The target is the bacterial protein ApaG.

Target sequence: MTRAGARRRRPPGDAPYEAETEGFVVRVRPTYLPDQSEPDQHRFVWGYSVEIENRSEGAAQLISRHWIITDAAGRVEEVKGPGVVGEQPTIQPGETYAYASGCPLSTRSGLMMGSYEMISDAGEAFEITIPAFSLDLPEARRVVN

Starting minibinder sequence: EEYEAKREDGDSRLTIRVEPVEKNYVELEIERVEKEEDGSPRVSRAKVPIPTKHAIRFLEDMAEENRDNPEFREGLERIIRILREELEKQ

Co-folded model of the target and the binder:
């Protein structure tokens, strides 16, 4: 199942980034956090909310996350770890699990993508895709107008 | 219609590829190749389908962050010009 089948195109704006893998839909909505950012000190922070909807007929447990993070200086960082926000949720058919986290960068923009490792009821491991997304400053905060 | 800019620094290489897929959307690929201490390559790759305006802003920021590498910056700015022309063809 491709995450970008017939619904790959998305209009600009507040619509979340989305991908579907094995009946699991991952939606991500990044938001720049000016209160946690200090641009004069090259610190830019985004929050991102994640929803994982299980549209399959079986439950699966989220075991680990893998992120690839790129900043505008060309630095590429990989983050791997157990669970998300200290949890390894089991997501039942029809259920949506949601969490939020943050990403500090030293540049005014960046890109994130990744995957989650899941284990099904039957004990089979599989990966679900986190849609790639951009971390952007809102229009009003850019230096050039 | 894939466009590319590349930066190589010693044991590492950064490649930016951009493919317009619609008037307002591109696929932006970032590929980083580094050498581990044992000499084996480590490849990190992200392919990001994003609005053309966001890609332009990211590439502009990248060009500024990499002003110390004129060849890479020029490659990024060439891509930016192409993408702006694509947006204007509406």
């Amino acid at each position: 199942m491709t995450r970008a089948g017939a619904r790959r195109r998305r209009p600009p704006g507040d619509a979340p980034y989305e991908a579907e893998t094995e009946g699991f839909v991952v939606r991500v909505r990044p938001t720049y956090l000016p209160d946690q950012s200090e641009p004069d000190q090259h610190r830019f922070v985004w929050g991102y909310s994640v929803e994982i909807e299980n549209r399959s007929e079986g439950a699966a447990q989220l075991i680990s996350r893998h992120w690839i993070i790129t900043d505008a200086a060309g630095r590429v960082e990989e983050v791997k770890g157990p669970g998300v926000v200290g949890e390894q949720p089991t997501i039942q058919p029809g259920e949506t699990y949601a969490y939020a986290s943050g990403c500090p960068l030293s540049t005014r923009s960046g890109l994130m993508m990744g995957s989650y490792e899941m284990i099904s009821d039957a004990g089979e491991a599989f990966e679900i895709t986190i849609p790639a997304f951009s971390l952007d400053l809102p229009e009003a905060r850019r230096v050039v107008n | 219609e894939e466009y590319e800019a590349k930066r190589e620094d010693g044991d590492s290489r950064l490649t930016i590829r951009v493919e317009p897929v619609e008037k307002n959307y591109v696929e932006l690929e970032i590929e980083r190749v580094e050498k581990e201490e044992d000499g084996s390559p480590r490849v990190s790759r992200a392919k990001v389908p994003i609005p053309t305006k966001h890609a332009i802003r990211f590439l502009e920021d990248m060009a500024e962050e990499n002003r110390d590498n004129p060849e890479f910056r020029e490659g990024l700015e060439r891509i930016i010009r192409i993408l702006r022309e694509e947006l204007e063809k509406q």

Nothing here comes from measurement: every structure and every effect on binding is a computed prediction.

Problem: Characterise the effect of the binder changes V48L/F58M on binding to the target.

Solution: Unfavourable: predicted binding suffers, so the starting design remains the incumbent, the best so far. Binder L48 adds contact with target F133. However, where F58 touched target D71, A72 and S109 through L111, methionine reaches only G110, a loss that probably outweighs the addition.

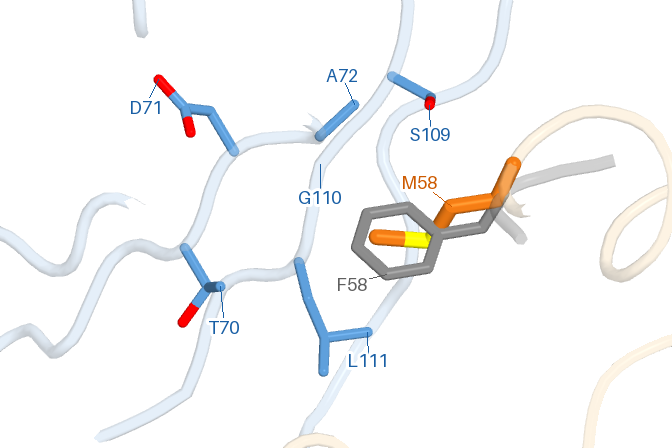
F58M near target D71, A72 and G110, with the old side chain gray, the new one orange and target residues blue. These views use one predicted model apiece and draw its polar contacts as dashes; the discussion ignores those that don't recur across predictions.

Problem: Is K35I/S44G a gain or a loss for binding?

Solution: A large predicted gain, and this design becomes the incumbent. Binder position 35 has no lasting target contact before or after. G44 gives up serine's hydrogen bond to target E78 and only grazes V76. Elsewhere, binder V48, I50 and H54 gain contacts with target M113, A132 and S134 respectively, while other contacts lapse. The binder may settle differently, but the local contacts do not explain the gain.

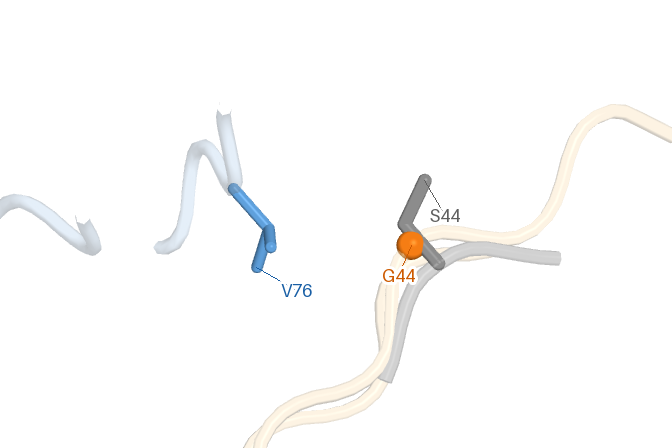
S44G beside target V76, with the old binder overlaid on the new pose.

Problem: Does P49E/F58W cost us anything in binding?

Solution: Yes, much predicted binding is lost. Binder E49 trades proline's contact with target A132 for a salt bridge to R10. W58 keeps target S109 through L111 but loses D71 and A72, suggesting that the larger ring fits this site poorly.

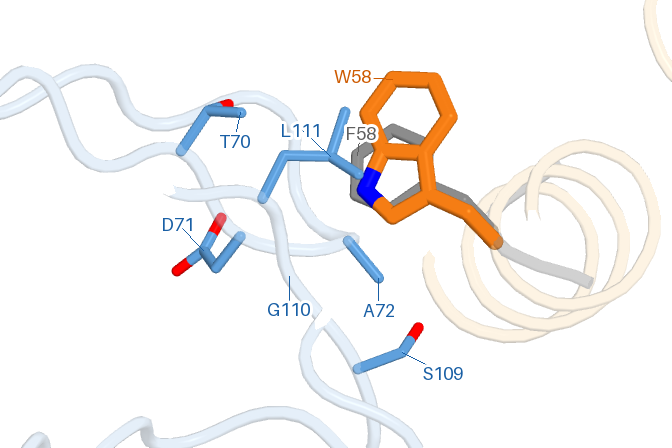
F58W with target D71, A72 and S109 through L111.

Problem: Would E22W/I30Y bind less well than the incumbent?

Solution: Yes, far less well in the prediction. Binder W22 newly touches target R10, while Y30 keeps target T70, adds V76 and hydrogen-bonds to the G74 backbone. Binder L14, P49 and I50 lose contacts, so the added bulk may disturb the fit elsewhere.

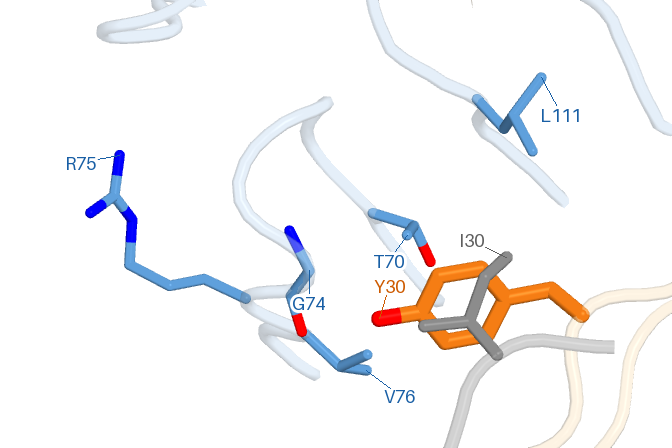
I30Y with target T70, G74 and V76.

Problem: Compare H54Y/E65M with the incumbent: which binds more tightly?

Solution: Neither; their predictions look equivalent, and the incumbent stays. Binder Y54 still rests against target S134 but loses histidine's hydrogen bonds to S134 and D136. M65 adds target A73 to the existing contacts with A72 and T107. The effects may cancel, or both may be small.

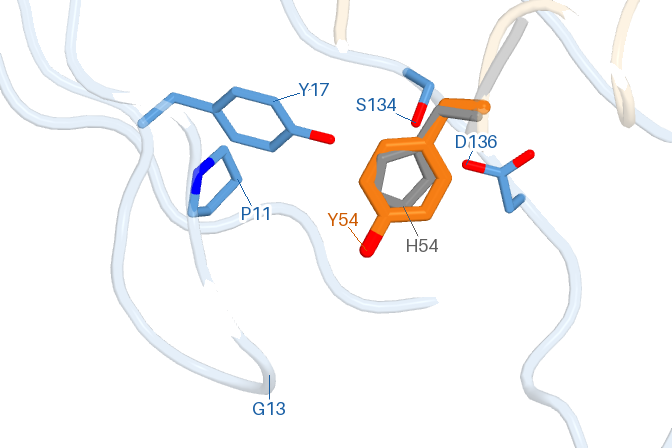
H54Y with target Y17, S134 and D136.

Problem: Does I30H/E65L help or hurt?

Solution: It hurts predicted binding badly. Binder H30 keeps contact with target T70 and adds a hydrogen bond to it, L65 gains target A73, and binder P49 loses target A132. Partly burying a polar histidine may cost more than its hydrogen bond repays.

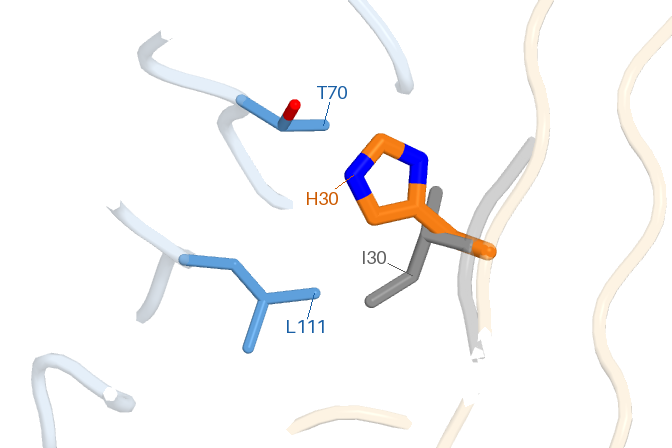
I30H with target T70 and L111, the old binder overlaid on the new pose.

Problem: Characterise the effect of F58L/E65M on binding.

Solution: Strongly unfavourable in the prediction. Binder L58 loses target D71 and G110, while M65 again adds target A73. Since E65M was tolerated alongside H54Y, the likelier cause is that leucine covers less of the target than the flat phenyl ring.

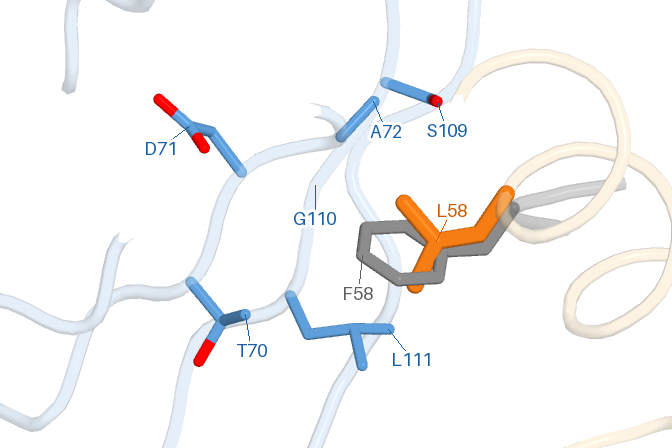
F58L with target D71, A72, G110 and L111.

Problem: Would you call P49T/H54P a gain or a loss?

Solution: Seemingly a wash in predicted binding, so neither change is kept. Binder T49 only brushes target A132, and P54 forfeits the hydrogen bonds to target S134 and D136. New contacts elsewhere, including binder D61 against target R108, may compensate.

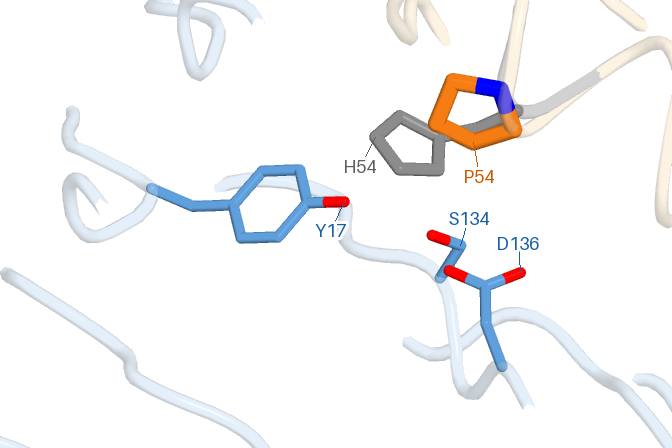
H54P with target Y17, S134 and D136.

Problem: Does H54K/E65L cost any binding?

Solution: No, it gains predicted binding, and both changes join K35I/S44G in the new incumbent. Binder K54 stays against target S134 and replaces histidine's hydrogen bonds with a salt bridge to D136. L65 lies against target A72, T107 and now A73. Charge pairing and a nonpolar side chain beside alanines both plausibly help, though their contributions cannot be separated.

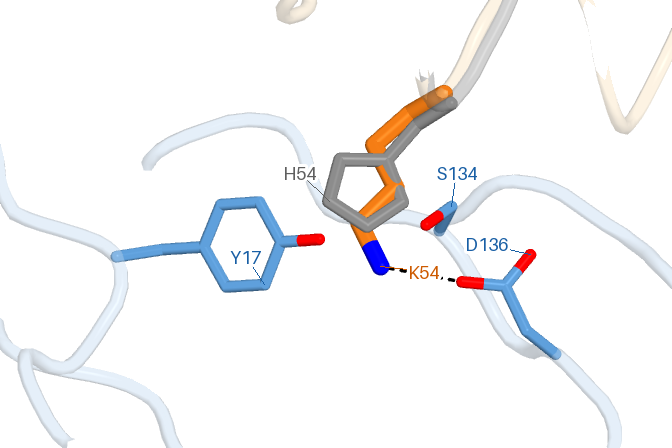
H54K with target Y17, S134 and D136.

Problem: Would A46M/L65E bind less well than the incumbent?

Solution: Yes, it is predicted to bind less well. Binder A46 only skimmed the target's strands, whereas methionine presses against I68 through T70 and L111 through M113. E65 gives up target A73, and binder I30, V48 and P49 also shed contacts. Crowding at 46, the restored charge at 65, or both could be responsible.

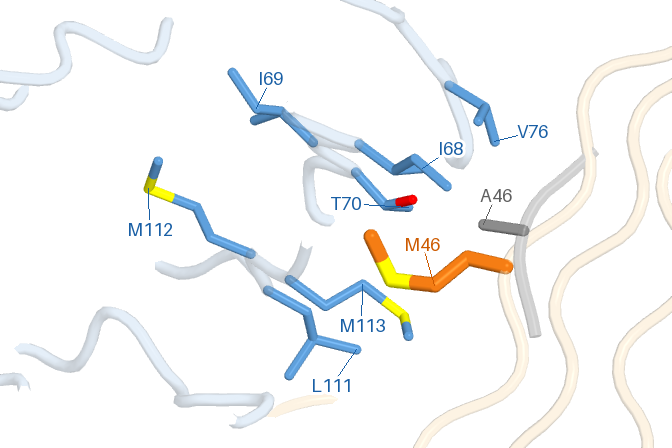
A46M with target I68, T70, L111 and M113.

Problem: Which binds more tightly, R42K/A46M or the incumbent?

Solution: The incumbent, by a wide predicted margin. Binder position 42 makes no steady contact as either residue. M46 again reaches the target's strands, while binder V48 loses target L111 and M113. This suggests that methionine displaces its neighbour from a useful surface.

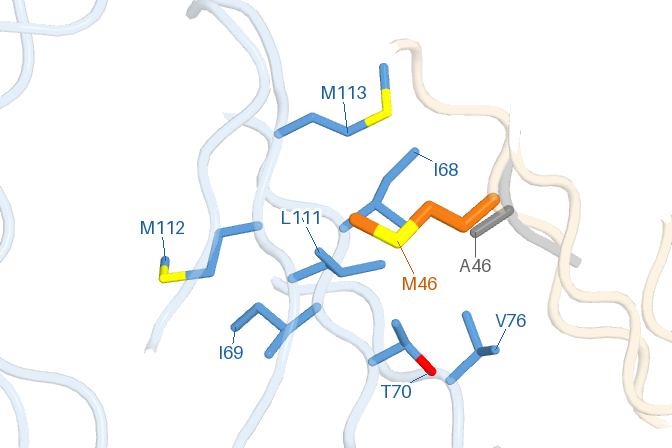
A46M beside target I68 through T70 and L111 through M113.

Problem: Does I50K/R57L help or hurt?

Solution: It greatly hurts predicted binding, and the pose shifts. Binder K50 exchanges nonpolar contacts with target L111 and A132 for a hydrogen bond to S134 and a salt bridge to D136. L57 loses arginine's salt bridge to target E139 and finds no steady partner. Either loss could matter.

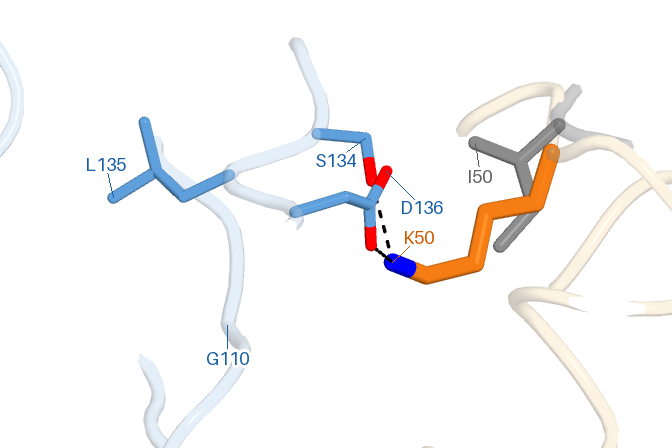
I50K with target S134 and D136, the old binder overlaid on the new pose.

Problem: Characterise the effect of F58Y/D61F on binding.

Solution: Very unfavourable: predicted binding falls sharply. Binder Y58 hydrogen-bonds to the target D71 backbone but loses G110. F61 merely touches target S109, where aspartate hydrogen-bonded to it and formed salt bridges with R108 and R142. Removing an acid from beside these arginines is a likely cost.

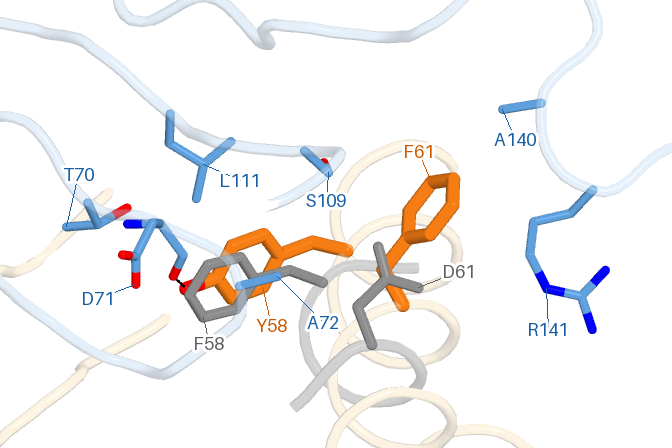
F58Y/D61F with target D71, A72, S109 and L111.

Problem: Is I30Y/F58I a gain or a loss, in your view?

Solution: A large predicted loss. Binder Y30 adds target V76 and L111, but I58 loses target D71, A72 and G110. A branched side chain seems a poor substitute for the ring, although I30Y also appeared in an earlier loss and may share the blame.

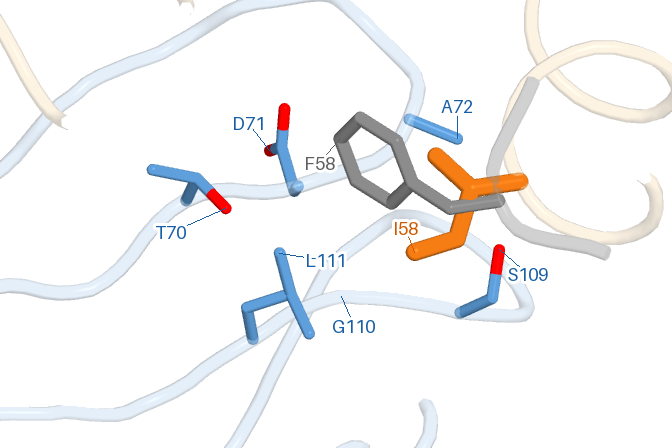
F58I with target D71, A72, S109 and L111.

Problem: Does G44F/R57E cost us binding?

Solution: Yes, a great deal in the prediction. Binder F44 reaches target V76 and E78, where glycine made almost no contact. E57 loses the salt bridge to target E139 and puts a negative charge near D136, so repulsion plausibly contributes.

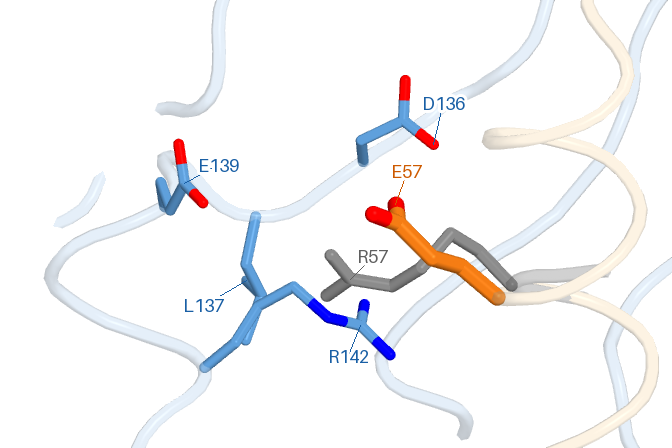
R57E with target D136, E139 and R142.

Problem: Would F58M/D61L bind less well than the incumbent?

Solution: Yes, it is expected to bind far less well. Binder M58 keeps most of the ring's partners this time, losing target G110. L61 touches target A72 and R108 but cannot make aspartate's salt bridges or hydrogen bond. A new salt bridge from binder E64 to target R108 apparently fails to compensate.

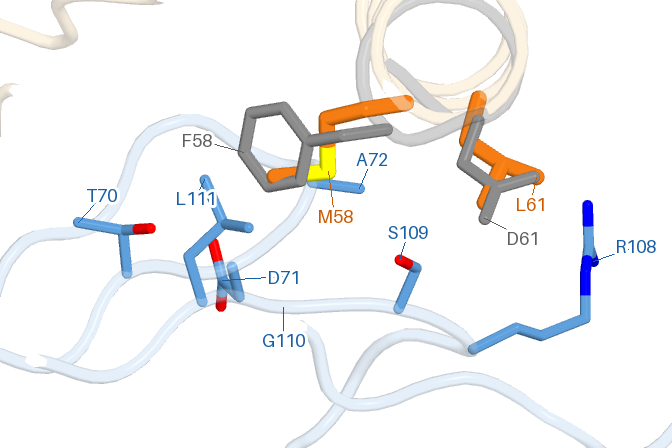
F58M/D61L with target A72, R108, S109 and G110.

Problem: Compare A46L/I50N with the incumbent: which binds more tightly?

Solution: The incumbent, by far, in the prediction. Binder L46 spreads across target I68, T70, L111 and M113, while binder V48 loses target M113. Polar N50 loses target A132 and scarcely reaches L111. Both crowding and weaker nonpolar contact are plausible causes.

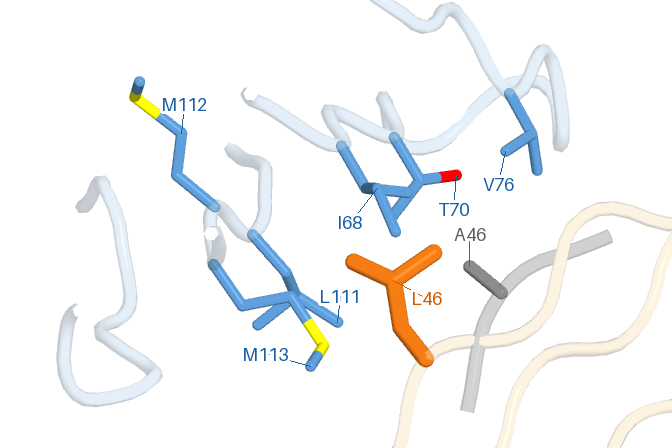
A46L with target I68, T70, L111 and M113.

Problem: Does V48W/P49I help or hurt?

Solution: It hurts predicted binding. Binder W48 keeps target L111 and M113 and adds T70, but I49 has only a glancing contact with target A132, and binder R57 no longer rests against target R142. The extra bulk may unsettle the fit.

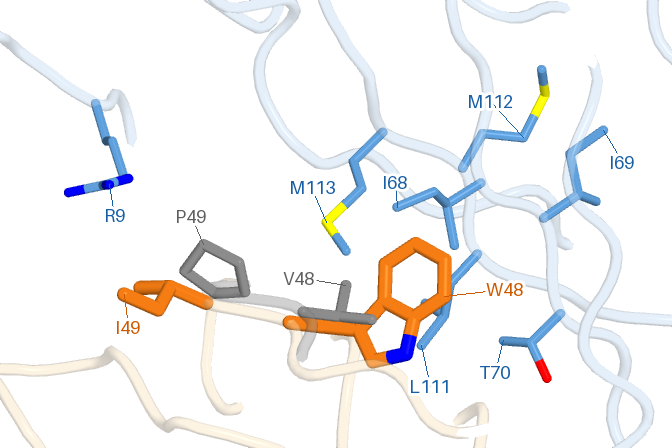
V48W/P49I with target T70, L111 and M113.

The best design overall carries K35I/S44G/H54K/E65L and is predicted to bind far better than the start, with a confidently modelled interface.

Final sequence: EEYEAKREDGDSRLTIRVEPVEKNYVELEIERVEIEEDGSPRVGRAKVPIPTKKAIRFLEDMAELNRDNPEFREGLERIIRILREELEKQ

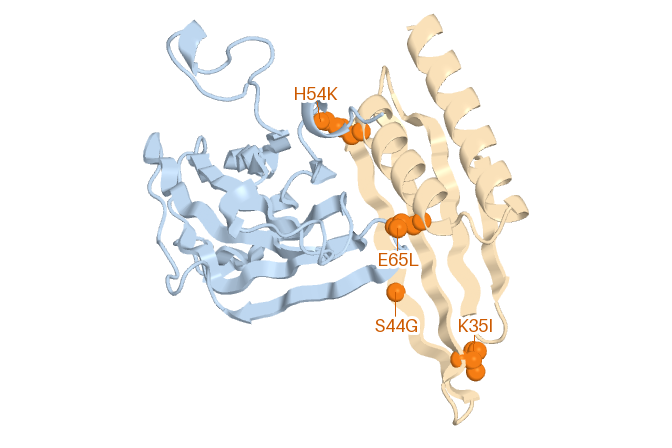
The final complex, with the target pale blue, the binder pale orange and side chains that differ from the start as orange spheres.

Against ApaG, the predictions favour moderately sized nonpolar side chains on the binder's strands: I30 against target T70 and G74, V48 against target L111 and M113, and I50 against target L111 and A132. They also favour keeping binder positions 44 and 46 small.

On the binder's helix, they favour phenylalanine at 58, spanning target D71, A72, G110 and L111; every design that replaces it fares worse. Matching charges lie nearby: an acid at binder 61 for target R108 and R142, arginine at 57 for target E139, and lysine at the more tolerant position 54 for target D136. Leucine at binder 65 appears to suit target A72, A73 and T107.

The predictions discourage extra bulk at binder 30, 46 and 48, polar residues at 30 and 50, and removing the charges at 57 and 61. Because the changes come in pairs, these preferences are inferences. A larger side chain often gains contacts while its neighbours lose theirs, so judge each change across the whole interface.